Q: The target is a polyketide cyclase/dehydrase from Thermaceae, with this sequence: MEYSLESTWALAAPLEAVWVALSDLERWPAWWPVVASVQPLKPGRADGSEAVYRLGGKVELRVCGVKPPESLEFHTETVLARWTLRFEEGTTLLHLSAWGCDDRERFAQAMSAGARGLARYLGVQLLEAGSWSAPNDPSIFP

The starting binder is an antibody Fv, its heavy chain (HC) and light chain (LC) each numbered sequentially: VH: QVQLVQSGAEVKKPGASVKVSCKAFGYTFTRYDIHWVRQAPGQGLEWVGWIDPKSGETNYAQKFQGRVTMTRDTSISTAYMELSRLRSDDTAVYYCARESYMFGDLDIWGQGTMVTVSS VL: DIQMTQSPSSVSASVGDRVTIACRASESVGELLNWYQQRPGKAPQLLIYAASNLKSGVPSRFSGSGSGTDFTLTINSLQPEDFATYYCQQEYSTRWTFGGGTKLEIK

Computed backbone of the complex, before any changes:
């Protein structure tokens, strides 16, 4: 795979509300329609890093890094992913970068469902959501 | 271009075993789970189980536990389903199907393999 | 296992008709429900995933709706190629189950 898949979600929501919803992975099924379940398998460090979860009874996800309230990184067997958050004038911008994903259409559909689901869950307006592909950056990925 | 191609029809006697193959084309075999679904003549679809081609992990419907074995050979992008101790009610078309990326639907299906069990 | 009940088991309709097929799960599956079409003698084909998303290339006359336990597949302005059997399937549990099927026949 020689590209990453990217998505940006803009929510009319406080940064902290978005961070809590995103960083509590066991809550993902409550707002993210494509996530059927999240089962904790291994407790992480105090900051949540090193925690392991099983999604949908099949996929193991390990949290690599947590920098509240701005960044969450995780990987599965085949995917490395990083969420970053920033806040500007009443809007929280979430950006996902994913390496190892190779189905652009399904990625875009999962991201669209997540953006709409999170906005609904928080009771806020979804201002924008988009997905695209980008060439791999050698300084970030091998 | 993306497709799954299955082995040909089989005729077996009760008590025998059958092994059906499913070869993947046009995509990275190890990135998508393979499911097996069967359909007896005139009947509906019945899920048999899945295999993760990368790890070899499997999950079988309770009805088939102990009689089905799913395997794969990643070097030739091929999944297999073996059903043992065959009975006449195992007569069915057996399909392999690929689980879609990030979703649990079956987006690509093989053509099916008819397995007939008769005395 | 989650039981999937489809209704009706068969329906007769004419070209141009609107047809609605129901699928009920024995417990909530959220939106994790898929629809397949199977023409006689052919393998099933995916129509709709995650309750309401059309697979690429599926005509817009097909639509899906529902969440939780009650789901519907709707075909607007029925075409000759739509006479087939339709199956719902849940992916919520670790053990997939299919509905019993709904056969759509020409009147």
């Amino acid at each position: 795979m020689e590209y990453s898949l990217e998505s940006t979600w803009a929510l009319a929501a406080p940064l902290e509300a978005v961070w809590v919803a995103l960083s509590d992975l066991e809550r993902w099924p409550a707002w993210w329609p494509v996530v059927a379940s999240v089962q904790p398998l291994k407790p992480g460090r105090a900051d949540g890093s090193e925690a392991v979860y099983r999604l949908g009874g099949k996929v193991e996800l390990r949290v690599c890094g947590v920098k509240p309230p701005e960044s969450l990184e995780f990987h599965t067997e085949t995917v490395l992913a990083r969420w970053t958050l920033r806040f500007e004038e009443g809007t929280t911008l979430l950006h996902l970068s994913a390496w190892g994903c190779d189905d652009r259409e399904r990625f875009a559909q999962a991201m669209s469902a997540g953006a709409r689901g999170l906005a609904r869950y928080l009771g806020v307006q979804l201002l924008e959501a988009g997905s695209w592909s980008a060439p791999n950056d050698p300084s970030i990925f091998p | 271009q993306v497709q799954l191609v299955q082995s040909g029809a089989e005729v077996k006697k009760p008590g025998a075993s059958v092994k059906v193959s499913c070869k993947a084309f046009g995509y990275t075999f190890t990135r998508y789970d393979i499911h097996w679904v069967r359909q007896a003549p005139g009947q509906g679809l019945e899920w048999v189980g899945w295999i993760d081609p990368k790890s070899g992990e499997t999950n079988y419907a309770q009805k088939f536990q102990g009689r089905v074995t799913m395997t794969r050979d990643t070097s030739i992008s091929t999944a297999y389903m073996e059903l043992s101790r065959l009975r006449s009610d195992d007569t069915a078309v057996y399909y392999c199907a690929r689980e879609s990326y990030m979703f649990g639907d079956l987006d690509i299906w093989g053509q099916g393999t008819m397995v007939t069990v008769s005395s | 296992d989650i039981q999937m009940t489809q209704s009706p088991s068969s329906v007769s309709a004419s070209v141009g008709d609107r047809v609605t097929i129901a699928c009920r799960a024995s417990e909530s599956v959220g939106e994790l429900l898929n629809w397949y079409q199977q023409r006689p003698g052919k393998a099933p084909q995916l129509l709709i995933y995650a309750a309401s998303n059309l697979k690429s290339g599926v005509p817009s006359r097909f639509s899906g709706s529902g969440s939780g336990t009650d789901f519907t597949l709707t075909i607007n302005s029925l075409q000759p190629e739509d006479f087939a059997t339709y199956y719902c399937q849940q992916e919520y549990s670790t053990r997939w189950t299919f509905g019993g099927g709904t056969k759509l026949e020409i009147k």

Where do they meet?

A: The target offers nonpolar surface at Pro33, Val34 and Ala36, a strand bearing Lys58, a helix bearing Arg106, Gln109 and Ala110, and loops with acidic Glu77, Asp102 and Asp103. All structures and binding effects here are computed, not measured.

Q: Each step is compared with the reference, the best design so far. Is HC F103Q a favourable swap?

A: No, it is predicted to be unfavourable. HC Phe103, in CDR-H3, rests against target Val34, Arg106, Gln109 and Ala110. The variant has no reliable pose, but polar glutamine is probably a poor substitute for a broad ring against those carbon surfaces.

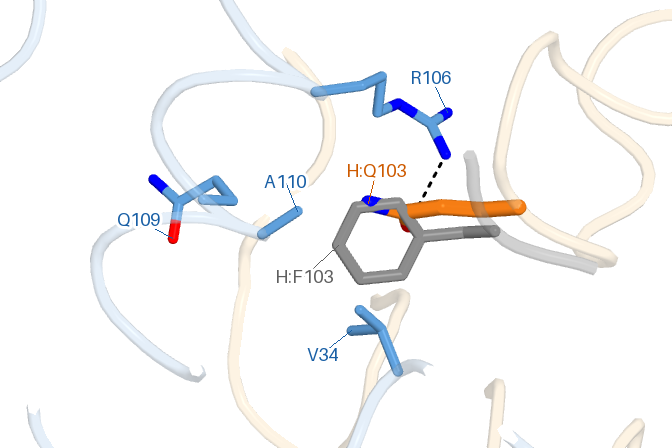
HC F103Q, with the old side chain gray, the new one orange, and target Val34, Arg106, Gln109 and Ala110 blue. These views use one predicted model apiece and draw its polar contacts as dashes; some don't hold up in repeat predictions, and the text doesn't count them.

Q: How would you categorise HC E99R/S100N/Y101P/D105L?

A: As affinity-reducing, by prediction. In the reference, HC Glu99 pairs with target Lys58, HC Ser100 and Asp105 engage target Arg106, and HC Tyr101 lies against target Cys101 and Asp103. The new geometry is uncertain. Losing acids that face positive charges is a plausible cost, though no swap is isolated.

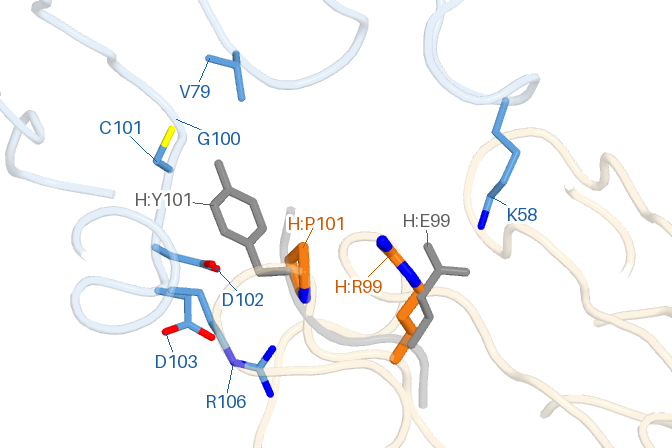
HC Y101P/E99R laid onto the reference pose, with target residues including Lys58, Asp103 and Arg106.

Q: Would HC Y32H/D33I/S100T/D105E move the binder forward or backward?

A: Backward: predicted binding worsens. In the reference's CDR-H1, Tyr32 hydrogen-bonds to target Asp102 and Asp33 forms a salt bridge with target Lys58. The other swaps alter the shape and reach of target Arg106's partners. Without a dependable pose, the cause stays open.

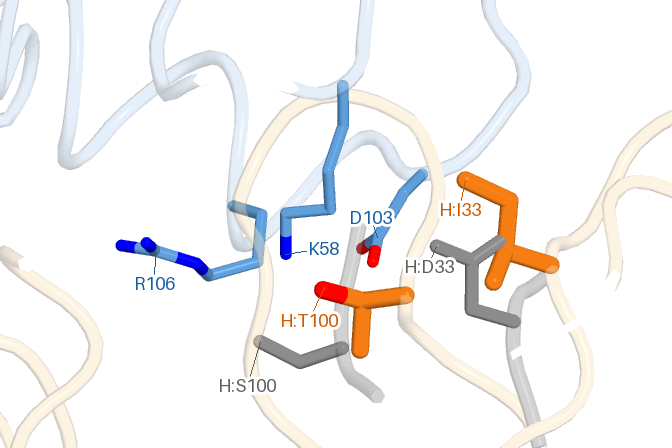
HC D33I/S100T with target Lys58, Asp103 and Arg106.

Q: Is HC D52N favourable for binding?

A: Yes, the prediction is favourable, and this becomes the reference. HC Asp52, in CDR-H2, sits close to target Glu77, another negative charge. Asparagine only grazes that glutamate, so the gain probably comes from removing repulsion while keeping a similar size.

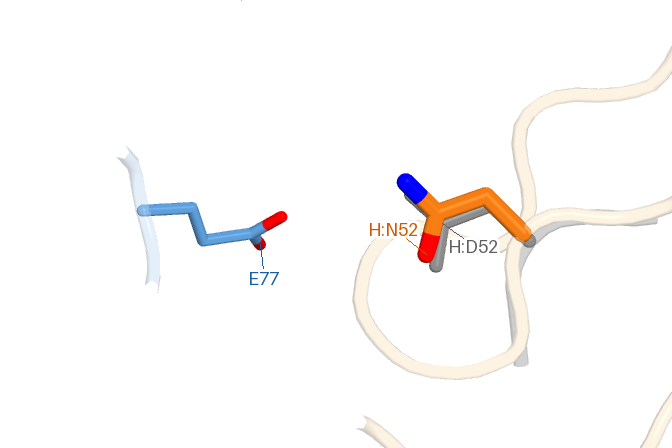
HC D52N beside target Glu77.

Q: Which category fits HC R31N with LC G30S?

A: Affinity-enhancing, as computed, and both carry forward. HC Arg31 hydrogen-bonds to the backbone of target Gly100 and forms a salt bridge with Asp102; asparagine merely brushes these and Thr78. LC Gly30 has no lasting contact, while serine lightly meets target Pro33. These contacts do not explain the gain.

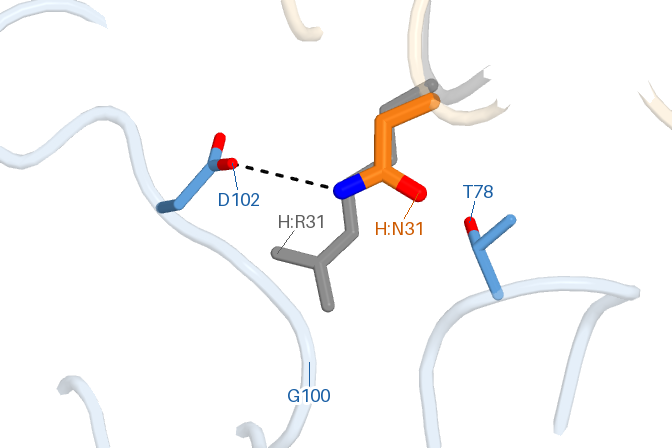
HC R31N with target Thr78, Gly100 and Asp102.

Q: Which way does HC S100Y/Y101D/M102F/D105S take the binder?

A: Far backward in predicted binding. It removes HC Ser100 and Asp105, which hold target Arg106. It also replaces HC Tyr101, beside target Val79, Cys101 and Asp103, and HC Met102, against target Phe107 and Ala110. Crowding and lost charge pairing could both contribute, but the variant cannot be placed with confidence.

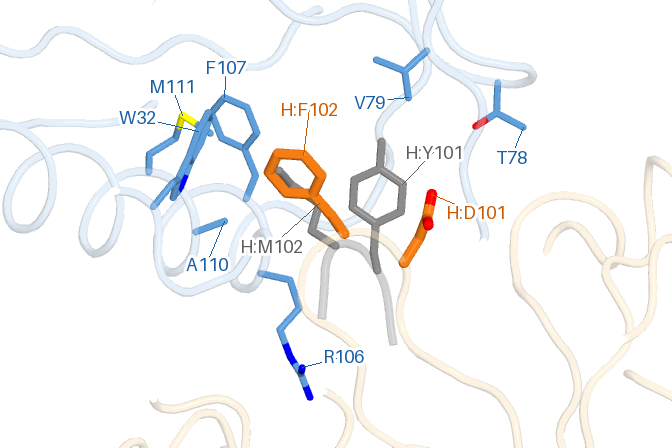
HC Y101D/M102F overlaid on the reference pose, with target residues including Val79, Arg106, Phe107 and Ala110.

Q: Is HC S100W/F103L with LC Y49W/Y92M a favourable change?

A: No, it is predicted to be strongly unfavourable. HC Ser100, HC Phe103 and the framework residue LC Tyr49 all meet target Arg106, while LC Tyr92 skims target Ala36. Reshaping so much around that arginine may spoil the fit, although no trustworthy pose shows how.

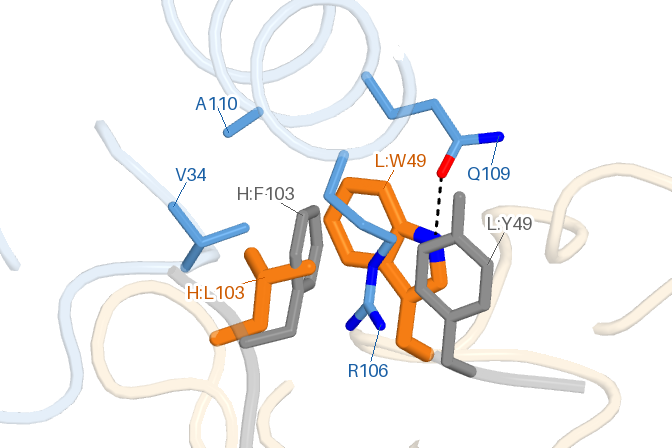
HC F103L and LC Y49W with target Val34, Arg106, Gln109 and Ala110.

Q: How would you classify HC D33I alone?

A: As enhancing predicted affinity, so it joins the reference. The salt bridge to target Lys58 gives way to packing, and HC Glu99 now packs against that lysine too. Lysine has a long hydrocarbon stem, which isoleucine plausibly covers while the glutamate balances the charge. This swap also appears in the third step's losing combination, so a group's result need not apply to each member.

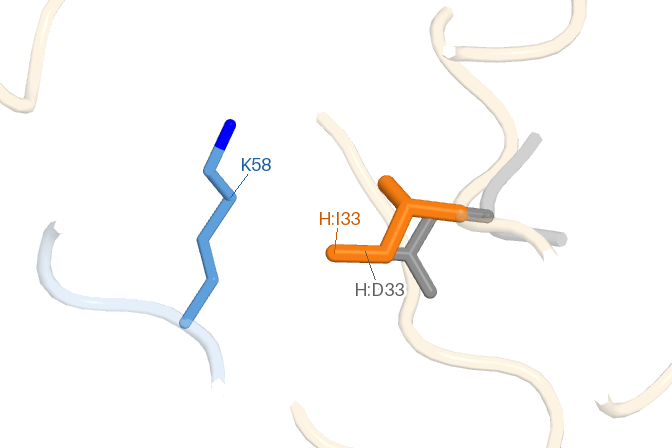
HC D33I beside target Lys58.

Q: Does HC I33F with LC E31Y/L32Y/Y92F gain or lose ground?

A: It loses a great deal of predicted binding. HC Ile33 lies along target Lys58, and LC Leu32 against target Val34 and Ala36. LC Glu31 and Tyr92 just reach target Pro33 and Ala36, respectively. The added rings may be too bulky, but their placement is unresolved.

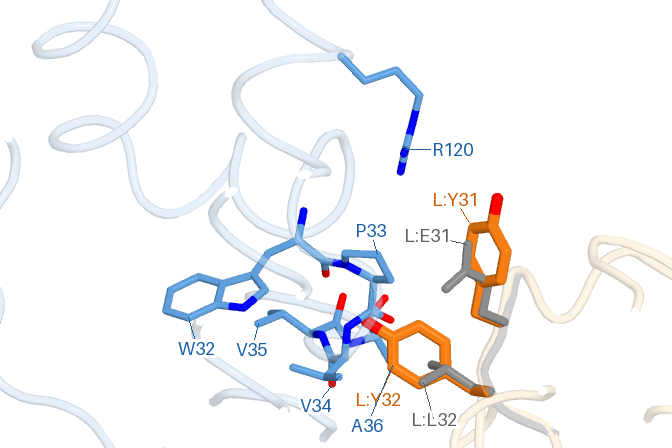
LC L32Y/E31Y superimposed on the reference pose, with target residues including Pro33, Val34 and Ala36.

Q: Would HC N31R/Y101E be favourable?

A: Yes, by prediction, and it becomes the reference. HC Asn31 by now touches target Thr78 and hydrogen-bonds to Asp102; arginine keeps the former contact and bonds to the Gly100 backbone instead. HC Glu101 gives up tyrosine's contact with target Val79 but hydrogen-bonds to the backbone of Asp102 and Asp103. Those bonds may help, though the swaps are not separated and packing also shifts elsewhere.

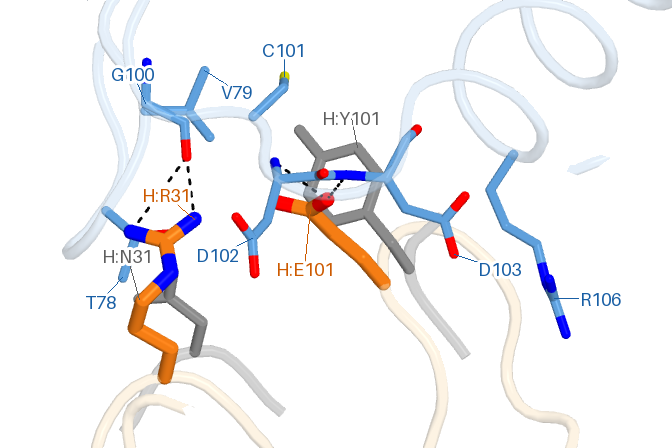
HC Y101E/N31R with target residues including Thr78, Gly100, Asp102 and Asp103.

Q: What category does HC D107R fall into?

A: Affinity-reducing, according to the prediction. HC Asp107 sits near the like charge of target Asp103, and arginine instead forms a salt bridge with target Glu105. However, HC Ser100 loses its hydrogen bond to target Arg106, and HC Glu99 and Glu101 lose packing against target Lys58 and Asp103. In this setting, those losses may outweigh both the bridge and some new LC contacts.

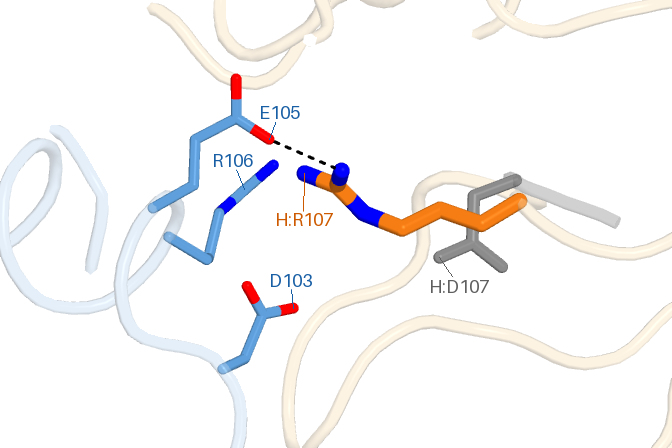
HC D107R with target Asp103, Glu105 and Arg106.

Q: Is HC Y32H/E101Y/D107R with LC W96E a move forward or backward?

A: Forward in modelled binding, and all are kept. LC Trp96, in CDR-L3, hardly reaches target Lys58, whereas glutamate forms a salt bridge with it. HC His32 preserves the hydrogen bond to target Asp102, and HC Tyr101 regains target Val79 while making a backbone hydrogen bond to Asp103.

HC Arg107 again pairs with target Glu105, and HC Arg98 now pairs with target Asp103. HC Ser100's hydrogen bond is again lost, as is some packing on the target helix. Better charge matching may compensate, but no single swap can take the credit.

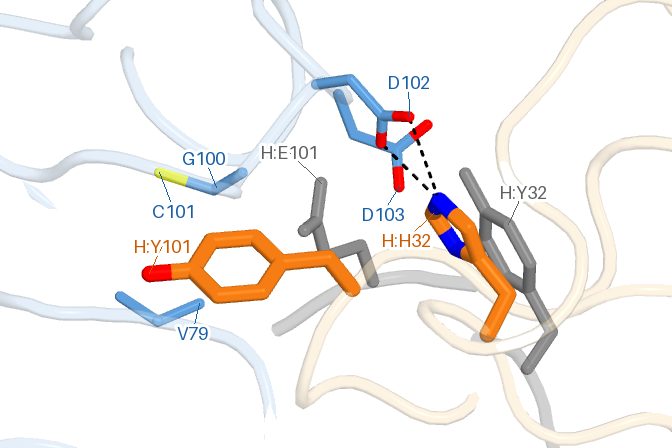
HC E101Y/Y32H with target residues including Val79, Asp102 and Asp103.

Q: Is HC R31L favourable?

A: It is predicted to be neutral, so the reference stays. Leucine loses arginine's salt bridge to target Glu2 and hydrogen bond to Gly100, yet still lies against Thr78 and Gly100 and adds Asp102. A positive charge seems dispensable here.

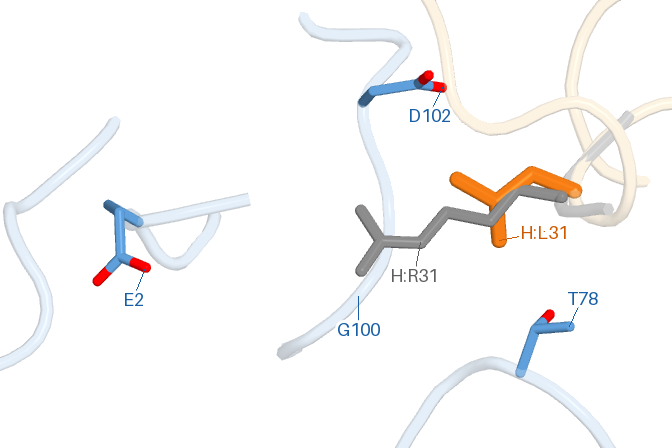
HC R31L with target Glu2, Thr78, Gly100 and Asp102.

Q: How would you categorise LC Y49T?

A: As affinity-neutral in the prediction, leaving the reference unchanged. Tyrosine spans target Glu105, Arg106 and Gln109. The smaller threonine still touches Arg106 and hydrogen-bonds to Gln109, which may offset the lost packing.

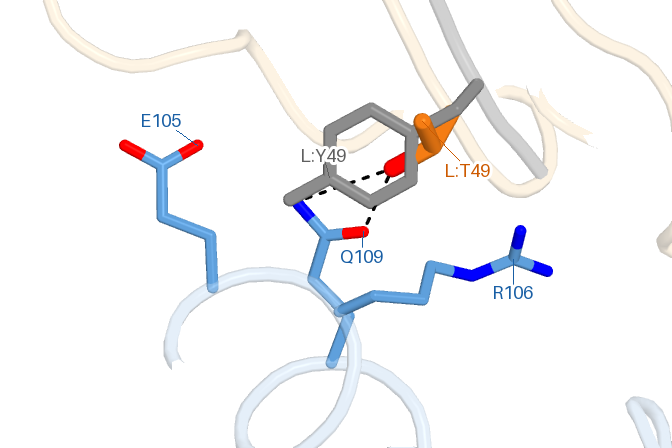
LC Y49T with target Glu105, Arg106 and Gln109.

Q: Which design is best overall?

A: The one from the twelfth step, carrying HC Y32H/D33I/D52N/D107R and LC G30S/W96E. Its predicted binding is far better than the start's, with a confidently modelled interface: VH: QVQLVQSGAEVKKPGASVKVSCKAFGYTFTRHIIHWVRQAPGQGLEWVGWINPKSGETNYAQKFQGRVTMTRDTSISTAYMELSRLRSDDTAVYYCARESYMFGDLRIWGQGTMVTVSS VL: DIQMTQSPSSVSASVGDRVTIACRASESVSELLNWYQQRPGKAPQLLIYAASNLKSGVPSRFSGSGSGTDFTLTINSLQPEDFATYYCQQEYSTRETFGGGTKLEIK

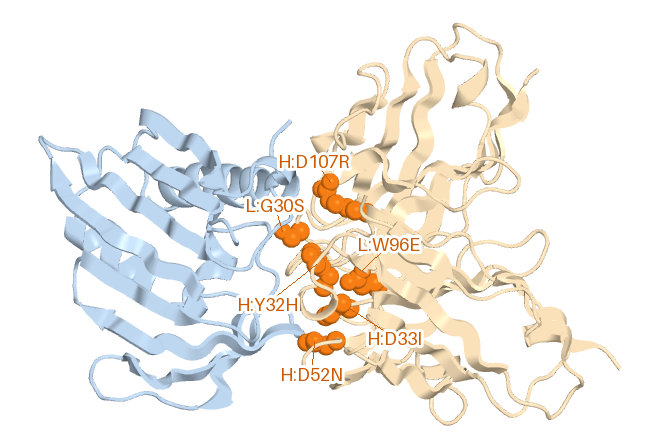
The whole final complex, target pale blue and binder pale orange, with side chains that differ from the start as orange spheres.

Q: What does this target want from a binder?

A: The predictions favour surrounding target Lys58 with nonpolar HC Ile33 and Trp50 and acidic HC Glu99 and LC Glu96. They favour aromatic HC Phe103 between target Val34 and the helix, and neutral, polar HC Asn52 beside target Glu77. Single swaps support the choices at HC 33, 52 and 103; the others rest on contacts and combinations.

The best model also pairs target Arg106 with acidic HC Asp105 and LC Glu91, and target Asp103 and Glu105 with HC Arg98 and Arg107, although that last arginine is unfavourable when introduced alone. HC 31 tolerates leucine, and LC 49 threonine.

The predictions discourage an acid at HC 52, glutamine at HC 103, and combinations that strip CDR-H3 of Glu99 or Asp105 or add bulky rings around target Arg106 and Val34.